Q: The target is a thioesterase domain-containing protein from Corynebacterium: MSTEDNTNTSAQVHTTRIPVRWSDFDRFNHLNNVSYIEVAQEARTAFAQDEFAARGLPIPAVFVRRTEVDYFRPILPDTTAVEIDTTVVQIGTTSFTTHQSIKDRNGTVCCTVDCVQIAVDLATSSPRAITKHELGVLTQVADSAVINEATSADDSAEASADD

The starting design is an 82-residue minibinder: SYIVFQIYEMLEVLIRYSPEHREEARRLLEKVQEAREKGEKLTEEEKREILELAEAAMEYYKNGDQDIYNIAKFLAELVRRL

Predicted complex (target, then binder):
Amino acid sequence: MSTEDNTNTSAQVHTTRIPVRWSDFDRFNHLNNVSYIEVAQEARTAFAQDEFAARGLPIPAVFVRRTEVDYFRPILPDTTAVEIDTTVVQIGTTSFTTHQSIKDRNGTVCCTVDCVQIAVDLATSSPRAITKHELGVLTQVADSAVINEATSADDSAEASADD
Amino acid sequence: SYIVFQIYEMLEVLIRYSPEHREEARRLLEKVQEAREKGEKLTEEEKREILELAEAAMEYYKNGDQDIYNIAKFLAELVRRL
């Protein structure tokens, strides 16, 4: 058997389970659309804790610049937790974009969340360059296979030639 | 495309953080920027040169700065997807 290399170093995906509560379901017995965003945020928090704090690095302070959500399937009330995969799909000078897949108990991707985050200096609340150590972490969990699906920073001149 | 943009960004990172590879990374970054400005795909030779740079950086840093190793590995993966 060749190697776990693809899963550990180049296409590594952070996976976590986030509980959902009865109050997260709407009157149609579907998870509230806003709750998908909330659990995605919880998963990004877990990602930061596992990938930065576990390596002895401070968790970067970030400002969320953009969240894009695609809803494919409802999550149904027999669901007590969702499984969320997080990967990095774009890295700029001050920003990075995570792509998250929210999966039901059967492993079906029910929703995806792309989130553009800006690294900030907490003292000044100003954007700052992503540090070398932060780049090391972000590139470890980056998956080039999904980069074409990421929403890049919209103000980049490199918008969206899908070639 | 997004992949070519990411290649550009990772070459800038190598210029910034890897003195050993800075001159080659700068040369290749200029080629990538030229292709981007013209709306052209990278040539097979350009892809090969960028991959060789990334692999050289991976070898140089495999027992050294693991952040730069990871950056170089991601650059190689981007080129292979292109």

How does it sit on the target?

A: It binds in the model mainly through helices 1 and 4. On helix 1, binder F5, Q6 and M10 lie along the target strand at Q90 and I91, while Y2 reaches target I147 and A159. Binder V13 and I71 meet target L135, and F74 rests against target T139, A142 and I147. Binder Y17, D65, D67 and I68 surround target K132, with both aspartates forming salt bridges to it. All structures and outcomes here are computed predictions, untested by experiment.

Q: What does the binder replacement I68->T do?

A: It comes out far behind in the prediction. I68, on helix 4, lies against target K132, and with threonine the model cannot place the binder reliably. Lysine has a long hydrocarbon stem, which a smaller, more polar neighbour probably covers poorly.

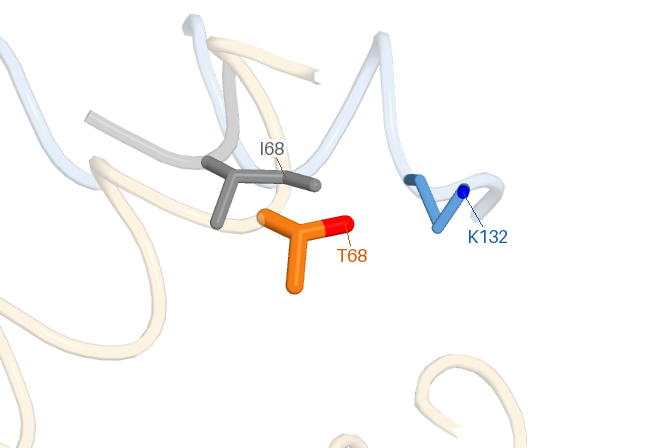
Binder I68->T beside target K132, with the old side chain gray, the new one orange and target residues blue. These views use one predicted model apiece and draw its polar contacts as dashes; some don't hold up in repeat predictions, and the text doesn't count them.

Q: And N70->L, on the same helix?

A: That variant is less likely to bind, by the model. N70 hydrogen-bonds to the backbone of target G136, whereas leucine can only lean against that residue. The binder shifts, its Y2 gains a hydrogen bond to target Q90, and its D67 loses the salt bridge to K132. The bond to G136 may help hold helix 4 in position.

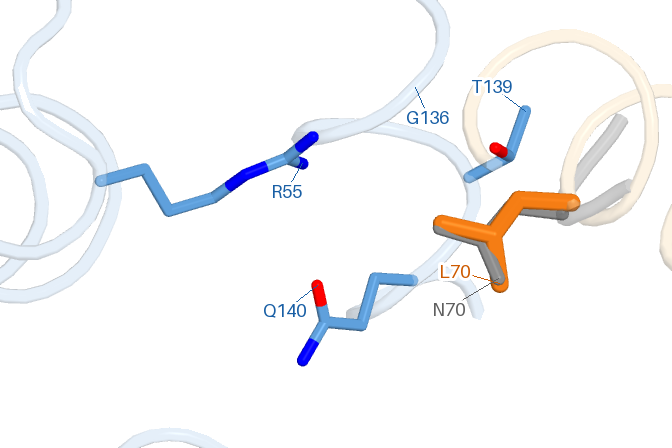
Binder N70->L with target R55, G136, T139 and Q140.

Q: How do I3->L, I71->W and E77->S fare together?

A: They are far inferior by the score. In the parent sequence, I71 contacts target L135, while I3 only grazes I147 and N148, and E77 grazes S10 and S144. The variant has no dependable placement. Tryptophan might crowd the space beside L135, but the three effects cannot be separated.

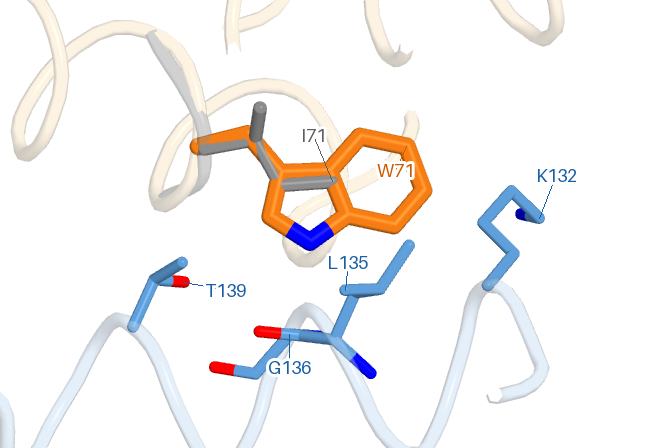
Binder I71->W, laid onto the earlier design's pose, with target K132, L135, G136 and T139.

Q: What about Q6->H, on helix 1?

A: The prediction puts it behind. Q6 lies against target Q90 and hydrogen-bonds to the backbone of I91. With histidine, the binder's position becomes uncertain. An amide suits the exposed backbone of a strand, and a rigid ring may not offer its hydrogen bond at the same angle.

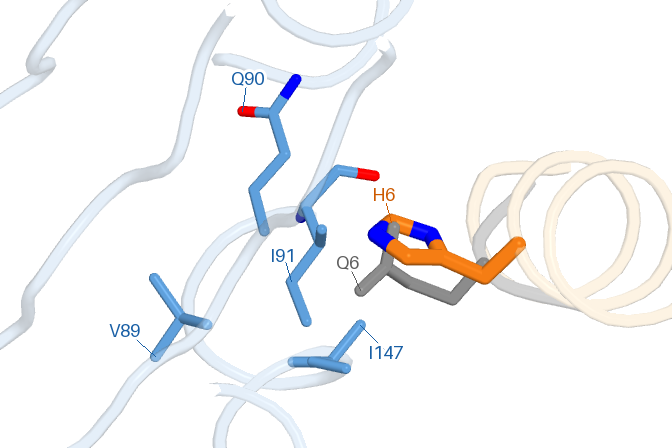
Binder Q6->H with target V89, Q90, I91 and I147.

Q: What happens with Y17->I?

A: By the model, it is much less likely to bind. Y17, further along helix 1, rests against target K132, and the isoleucine variant finds no clear position. A flat ring can lie along a lysine side chain in a way that a short, branched group probably cannot.

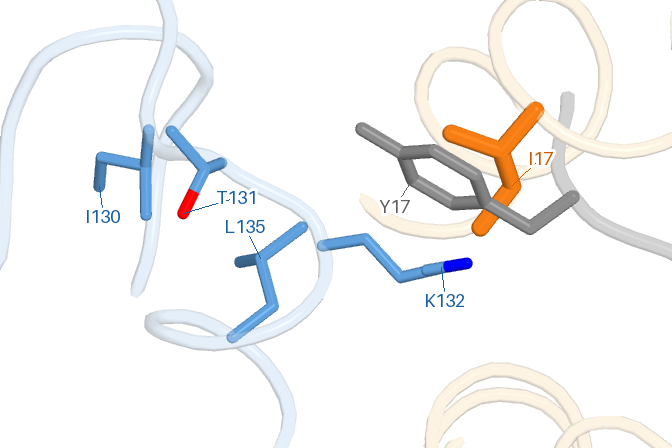
Binder Y17->I with target I130, T131, K132 and L135.

Q: And F74->I?

A: This one falls far behind in the prediction. From helix 4, F74 spans target T139, A142 and I147, and without it the model is unsure where the binder goes. Isoleucine is also hydrophobic, so the ring's breadth and reach seem to matter here.

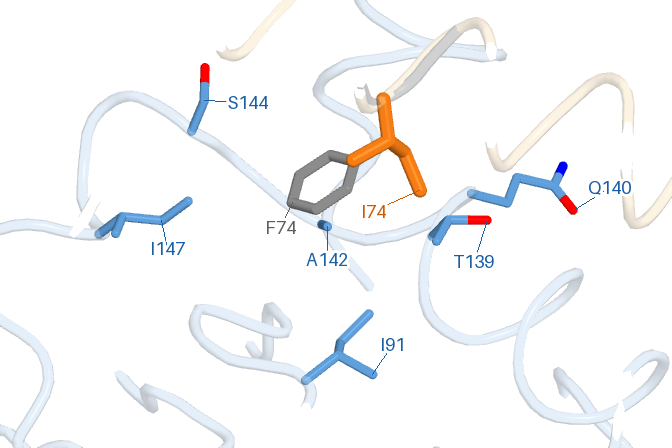
Binder F74->I, laid onto the earlier design's pose, with target I91, T139, A142 and I147.

Q: How does M10->E compare?

A: It is far inferior by the score. M10, in the middle of helix 1, touches target I91, and the glutamate variant yields no trustworthy complex. The likely cost is putting a charge against a nonpolar surface, where it would give up water without gaining a partner.

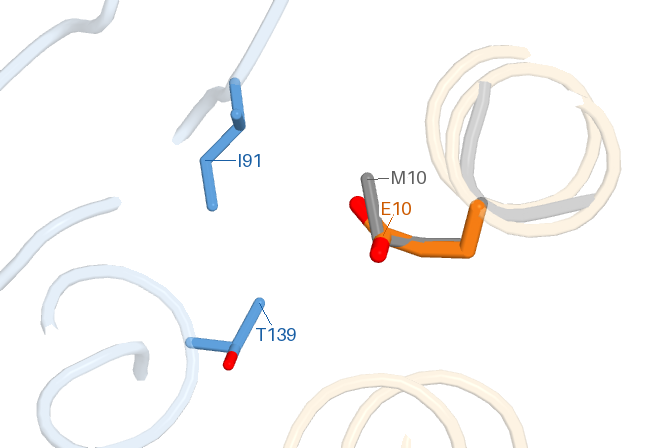
Binder M10->E, laid onto the earlier design's pose, with target I91 and T139.

Q: What does D67->E do?

A: It makes the design much less likely to bind, by the model. D67, early in helix 4, sits against target K132, H133 and G136, with a salt bridge to the first and a hydrogen bond to the second. Glutamate leaves the placement unresolved. Since the charge is unchanged, the extra length is probably the trouble.

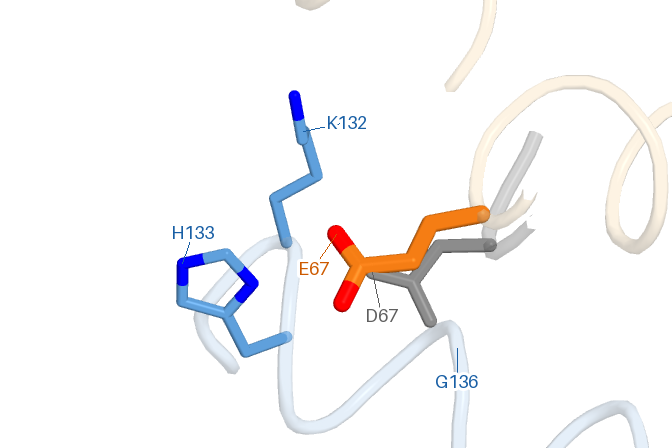
Binder D67->E with target K132, H133 and G136.

Q: And I71->Q?

A: The variant lands far behind in the prediction. I71 makes a hydrophobic contact with target L135, and with glutamine no convincing arrangement emerges. A polar amide is presumably a poor partner for that leucine.

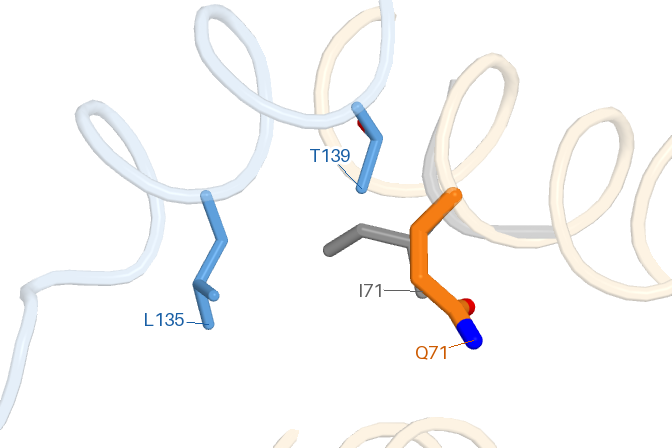
Binder I71->Q, laid onto the earlier design's pose, with target L135 and T139.

Q: What about Y2->R, at the start of helix 1?

A: It comes out ahead in the prediction and becomes the parent sequence. Tyrosine lies against target I147 and A159, whereas arginine hydrogen-bonds to the backbone of V89 and touches D155. A long, positive side chain plausibly suits a spot between the strand and the target's acidic C-terminal stretch. The gain comes even though binder M10 loses contact with target I91.

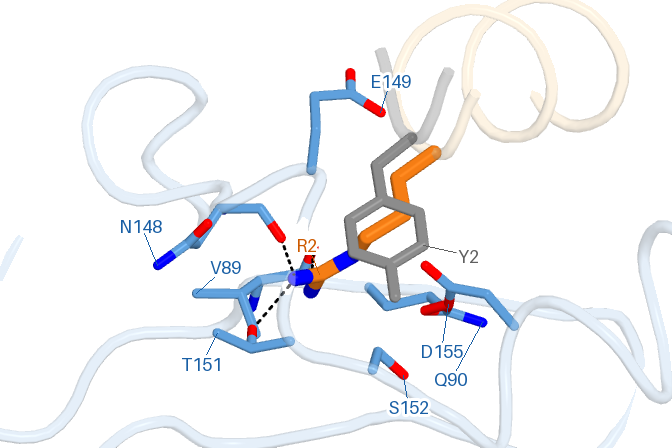
Binder Y2->R with target V89, Q90, N148 and D155.

Q: How does Q6->R fare on that parent sequence?

A: By the score it is far inferior. Q6 contacts target Q90 and I91 and still hydrogen-bonds to the I91 backbone, but arginine leaves the binder without a settled position. It can donate hydrogen bonds too, so its length or charge may be what fits badly so close to the strand.

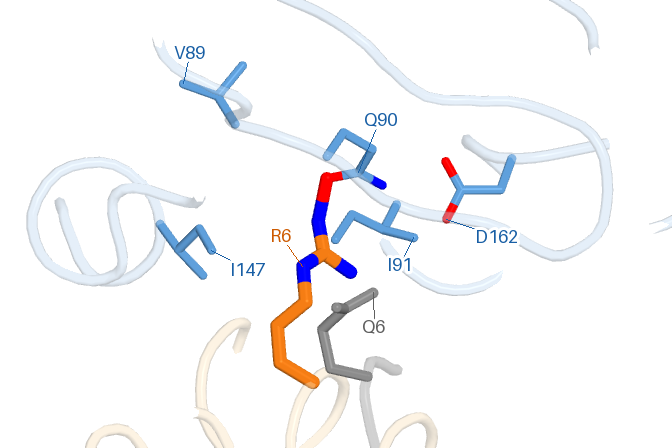
Binder Q6->R with target V89, Q90, I91 and I147.

Q: What about E9->A, D67->W and E77->R together?

A: That variant is much less likely to bind, by the model. In the parent sequence, E9 hydrogen-bonds to target T93 but sits near the like charge of D162, D67 bonds to K132 and H133, and E77 brushes Q12 and S144. No reliable complex is predicted after the replacements. Bulk at position 67 is a reasonable suspect, given the glutamate result, but it is not isolated here.

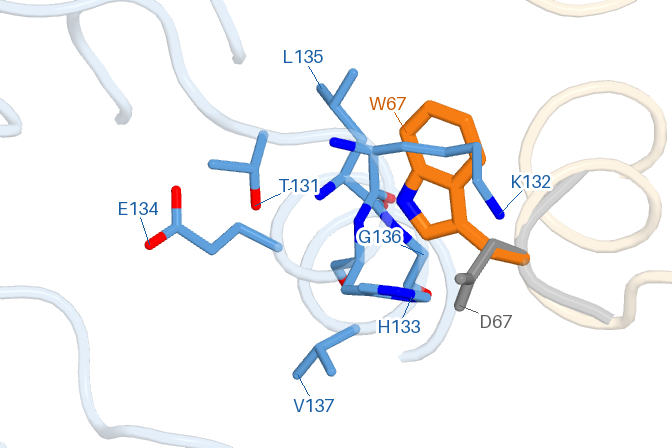
Binder D67->W, laid onto the earlier design's pose, with target K132, H133, L135 and G136.

Q: And D67->S alone?

A: It comes out about level in the prediction, and the parent sequence stays. Serine gives up the salt bridge and the contact with target G136, yet still touches K132 and hydrogen-bonds to H133. Elsewhere, binder M10 regains target I91, and binder R2 loses its bond to V89. This suggests that a short side chain bonding to H133 matters more than the charge.

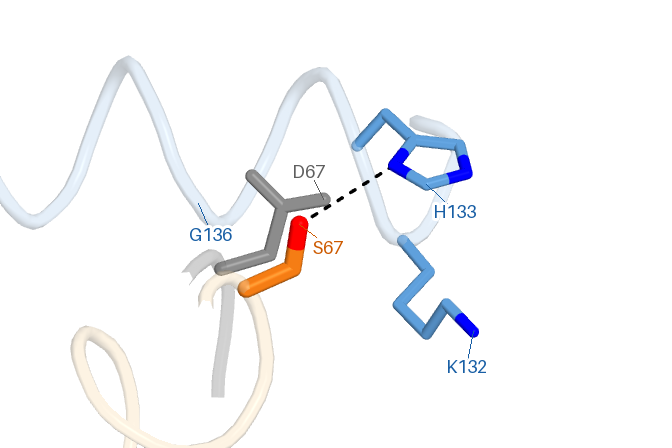
Binder D67->S with target K132, H133 and G136.

Q: What does F5->W do on helix 1?

A: It is superior by the score and is carried forward. Phenylalanine contacts target Q90, G92 and A159, while tryptophan lies along Q90, I91 and G92. The larger ring probably covers the strand more fully. Binder R2 loses its hydrogen bond to the V89 backbone, so that bond does not appear essential.

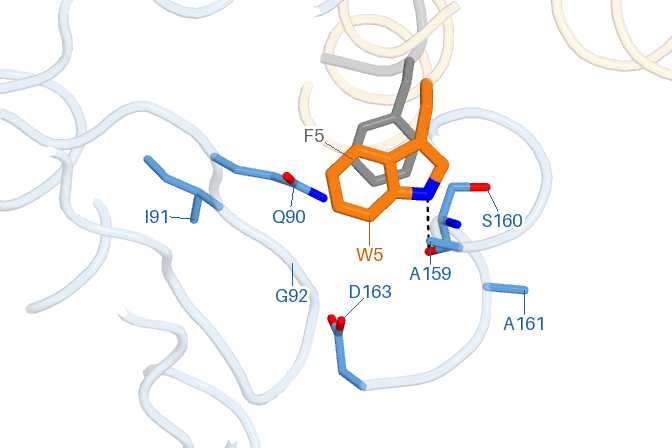
Binder F5->W with target Q90, I91, G92 and A159.

Q: How do R2->G, Y17->N and R81->Q compare?

A: Together they finish far behind in the prediction. R2 touches target A150 in the parent sequence, while glycine only skims T151. N17 still meets target K132, but without a ring. At the end of helix 4, Q81 trades target A145 for S144 and N148. Binder D67 also loses its salt bridge to K132. Thinner coverage of that lysine may contribute, though no single replacement can be blamed.

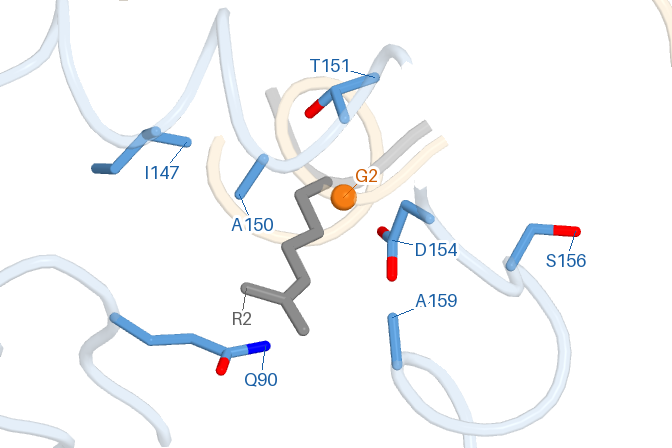
Binder R2->G with target Q90, I147, A150 and T151.

Q: What about Q6->N, Y17->F and E46->I?

A: This variant is more likely to bind, by the model, and all three replacements enter the parent sequence. Q6 hydrogen-bonds to the backbone of target I91, and the shorter N6 bonds to the backbones of both V89 and I91. F17 keeps a ring against target K132. Position 46, on helix 3, has no lasting target contact either way.

Binder R2 also leaves target A150 to touch V89 and hydrogen-bond to Q90, and binder E9 meets G92. A closer fit along the strand is a plausible explanation, but the credit cannot be divided.

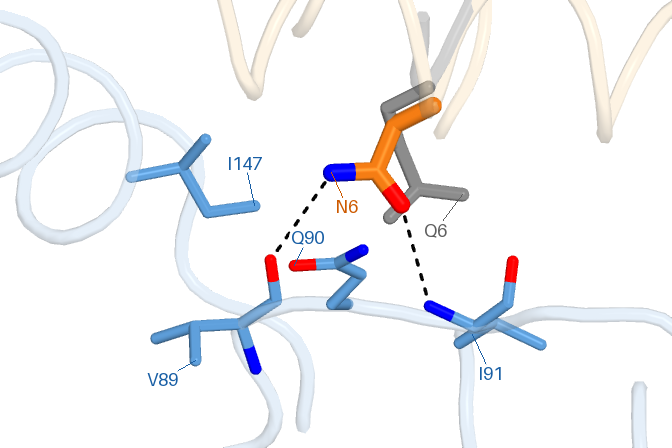
Binder Q6->N with target V89, Q90, I91 and I147.

Q: And D67->Q?

A: It is far inferior by the score. Glutamine still lies against target K132, H133 and G136, but makes neither the salt bridge nor the hydrogen bond to H133. Binder R2 also loses some contact with target Q90. Since serine manages without the charge, the likelier problem is a longer side chain that misses H133.

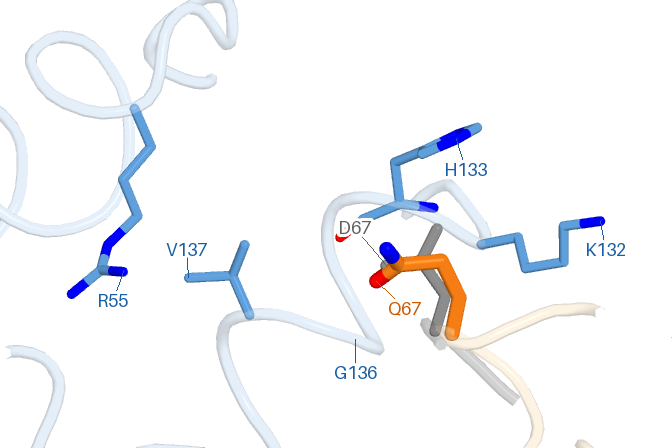
Binder D67->Q with target K132, H133 and G136.

Q: What does I68->L do?

A: The prediction is essentially unchanged, so the parent sequence keeps I68. Leucine rests against target K132 just as isoleucine does. Taken with the threonine result, this suggests that nonpolar bulk counts for more here than the exact branching.

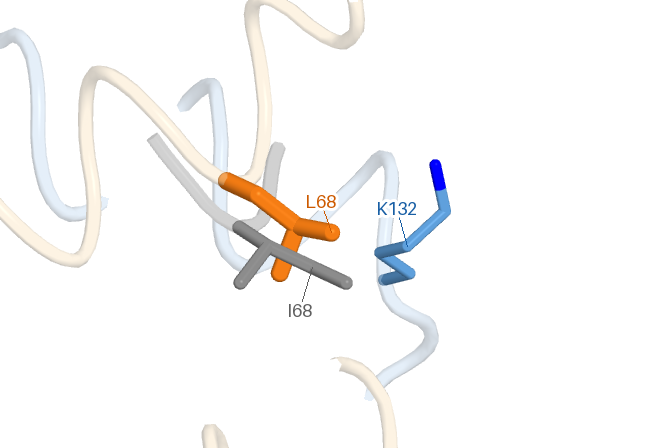
Binder I68->L beside target K132.

Q: Which design is best overall?

A: The one carrying Y2->R, F5->W, Q6->N, Y17->F and E46->I. It comes out far ahead of the starting design in the prediction, and its interface is modelled with confidence.

Its sequence is: SRIVWNIYEMLEVLIRFSPEHREEARRLLEKVQEAREKGEKLTEEIKREILELAEAAMEYYKNGDQDIYNIAKFLAELVRRL

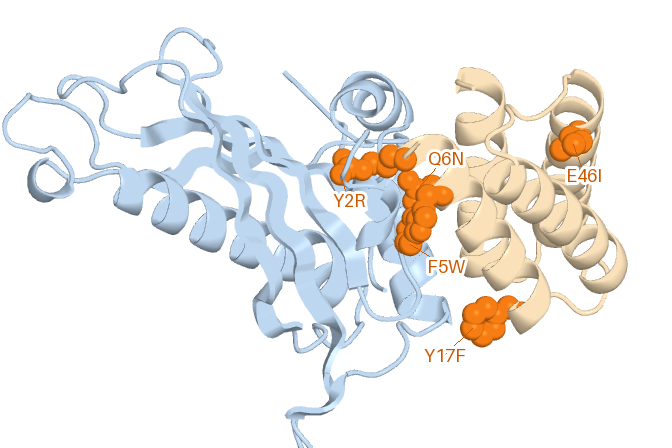
The whole final complex, with the target pale blue, the binder pale orange and the side chains that differ from the start as orange spheres.

Q: What does this target want from a binder?

A: Along the target strand from V89 to G92, the predictions favor arginine at binder position 2, a broad aromatic ring at 5 and an amide at 6 that hydrogen-bonds to the backbone. The best design has asparagine there, although it arrives with other replacements.

Around target K132 and H133, they favor an aromatic ring at binder position 17, isoleucine or leucine at 68, and a short hydrogen-bonding side chain at 67, either aspartate or serine. Between these two regions, they favor nonpolar residues at binder positions 10 and 71, facing target I91 and L135. They also favor asparagine at 70 for the G136 backbone, and phenylalanine at 74 across T139, A142 and I147.

By the same predictions, a binder should avoid histidine or arginine at 6, longer side chains at 67, polar or charged residues at 10, 68 and 71, leucine at 70, and trading the ring at 17 or 74 for isoleucine.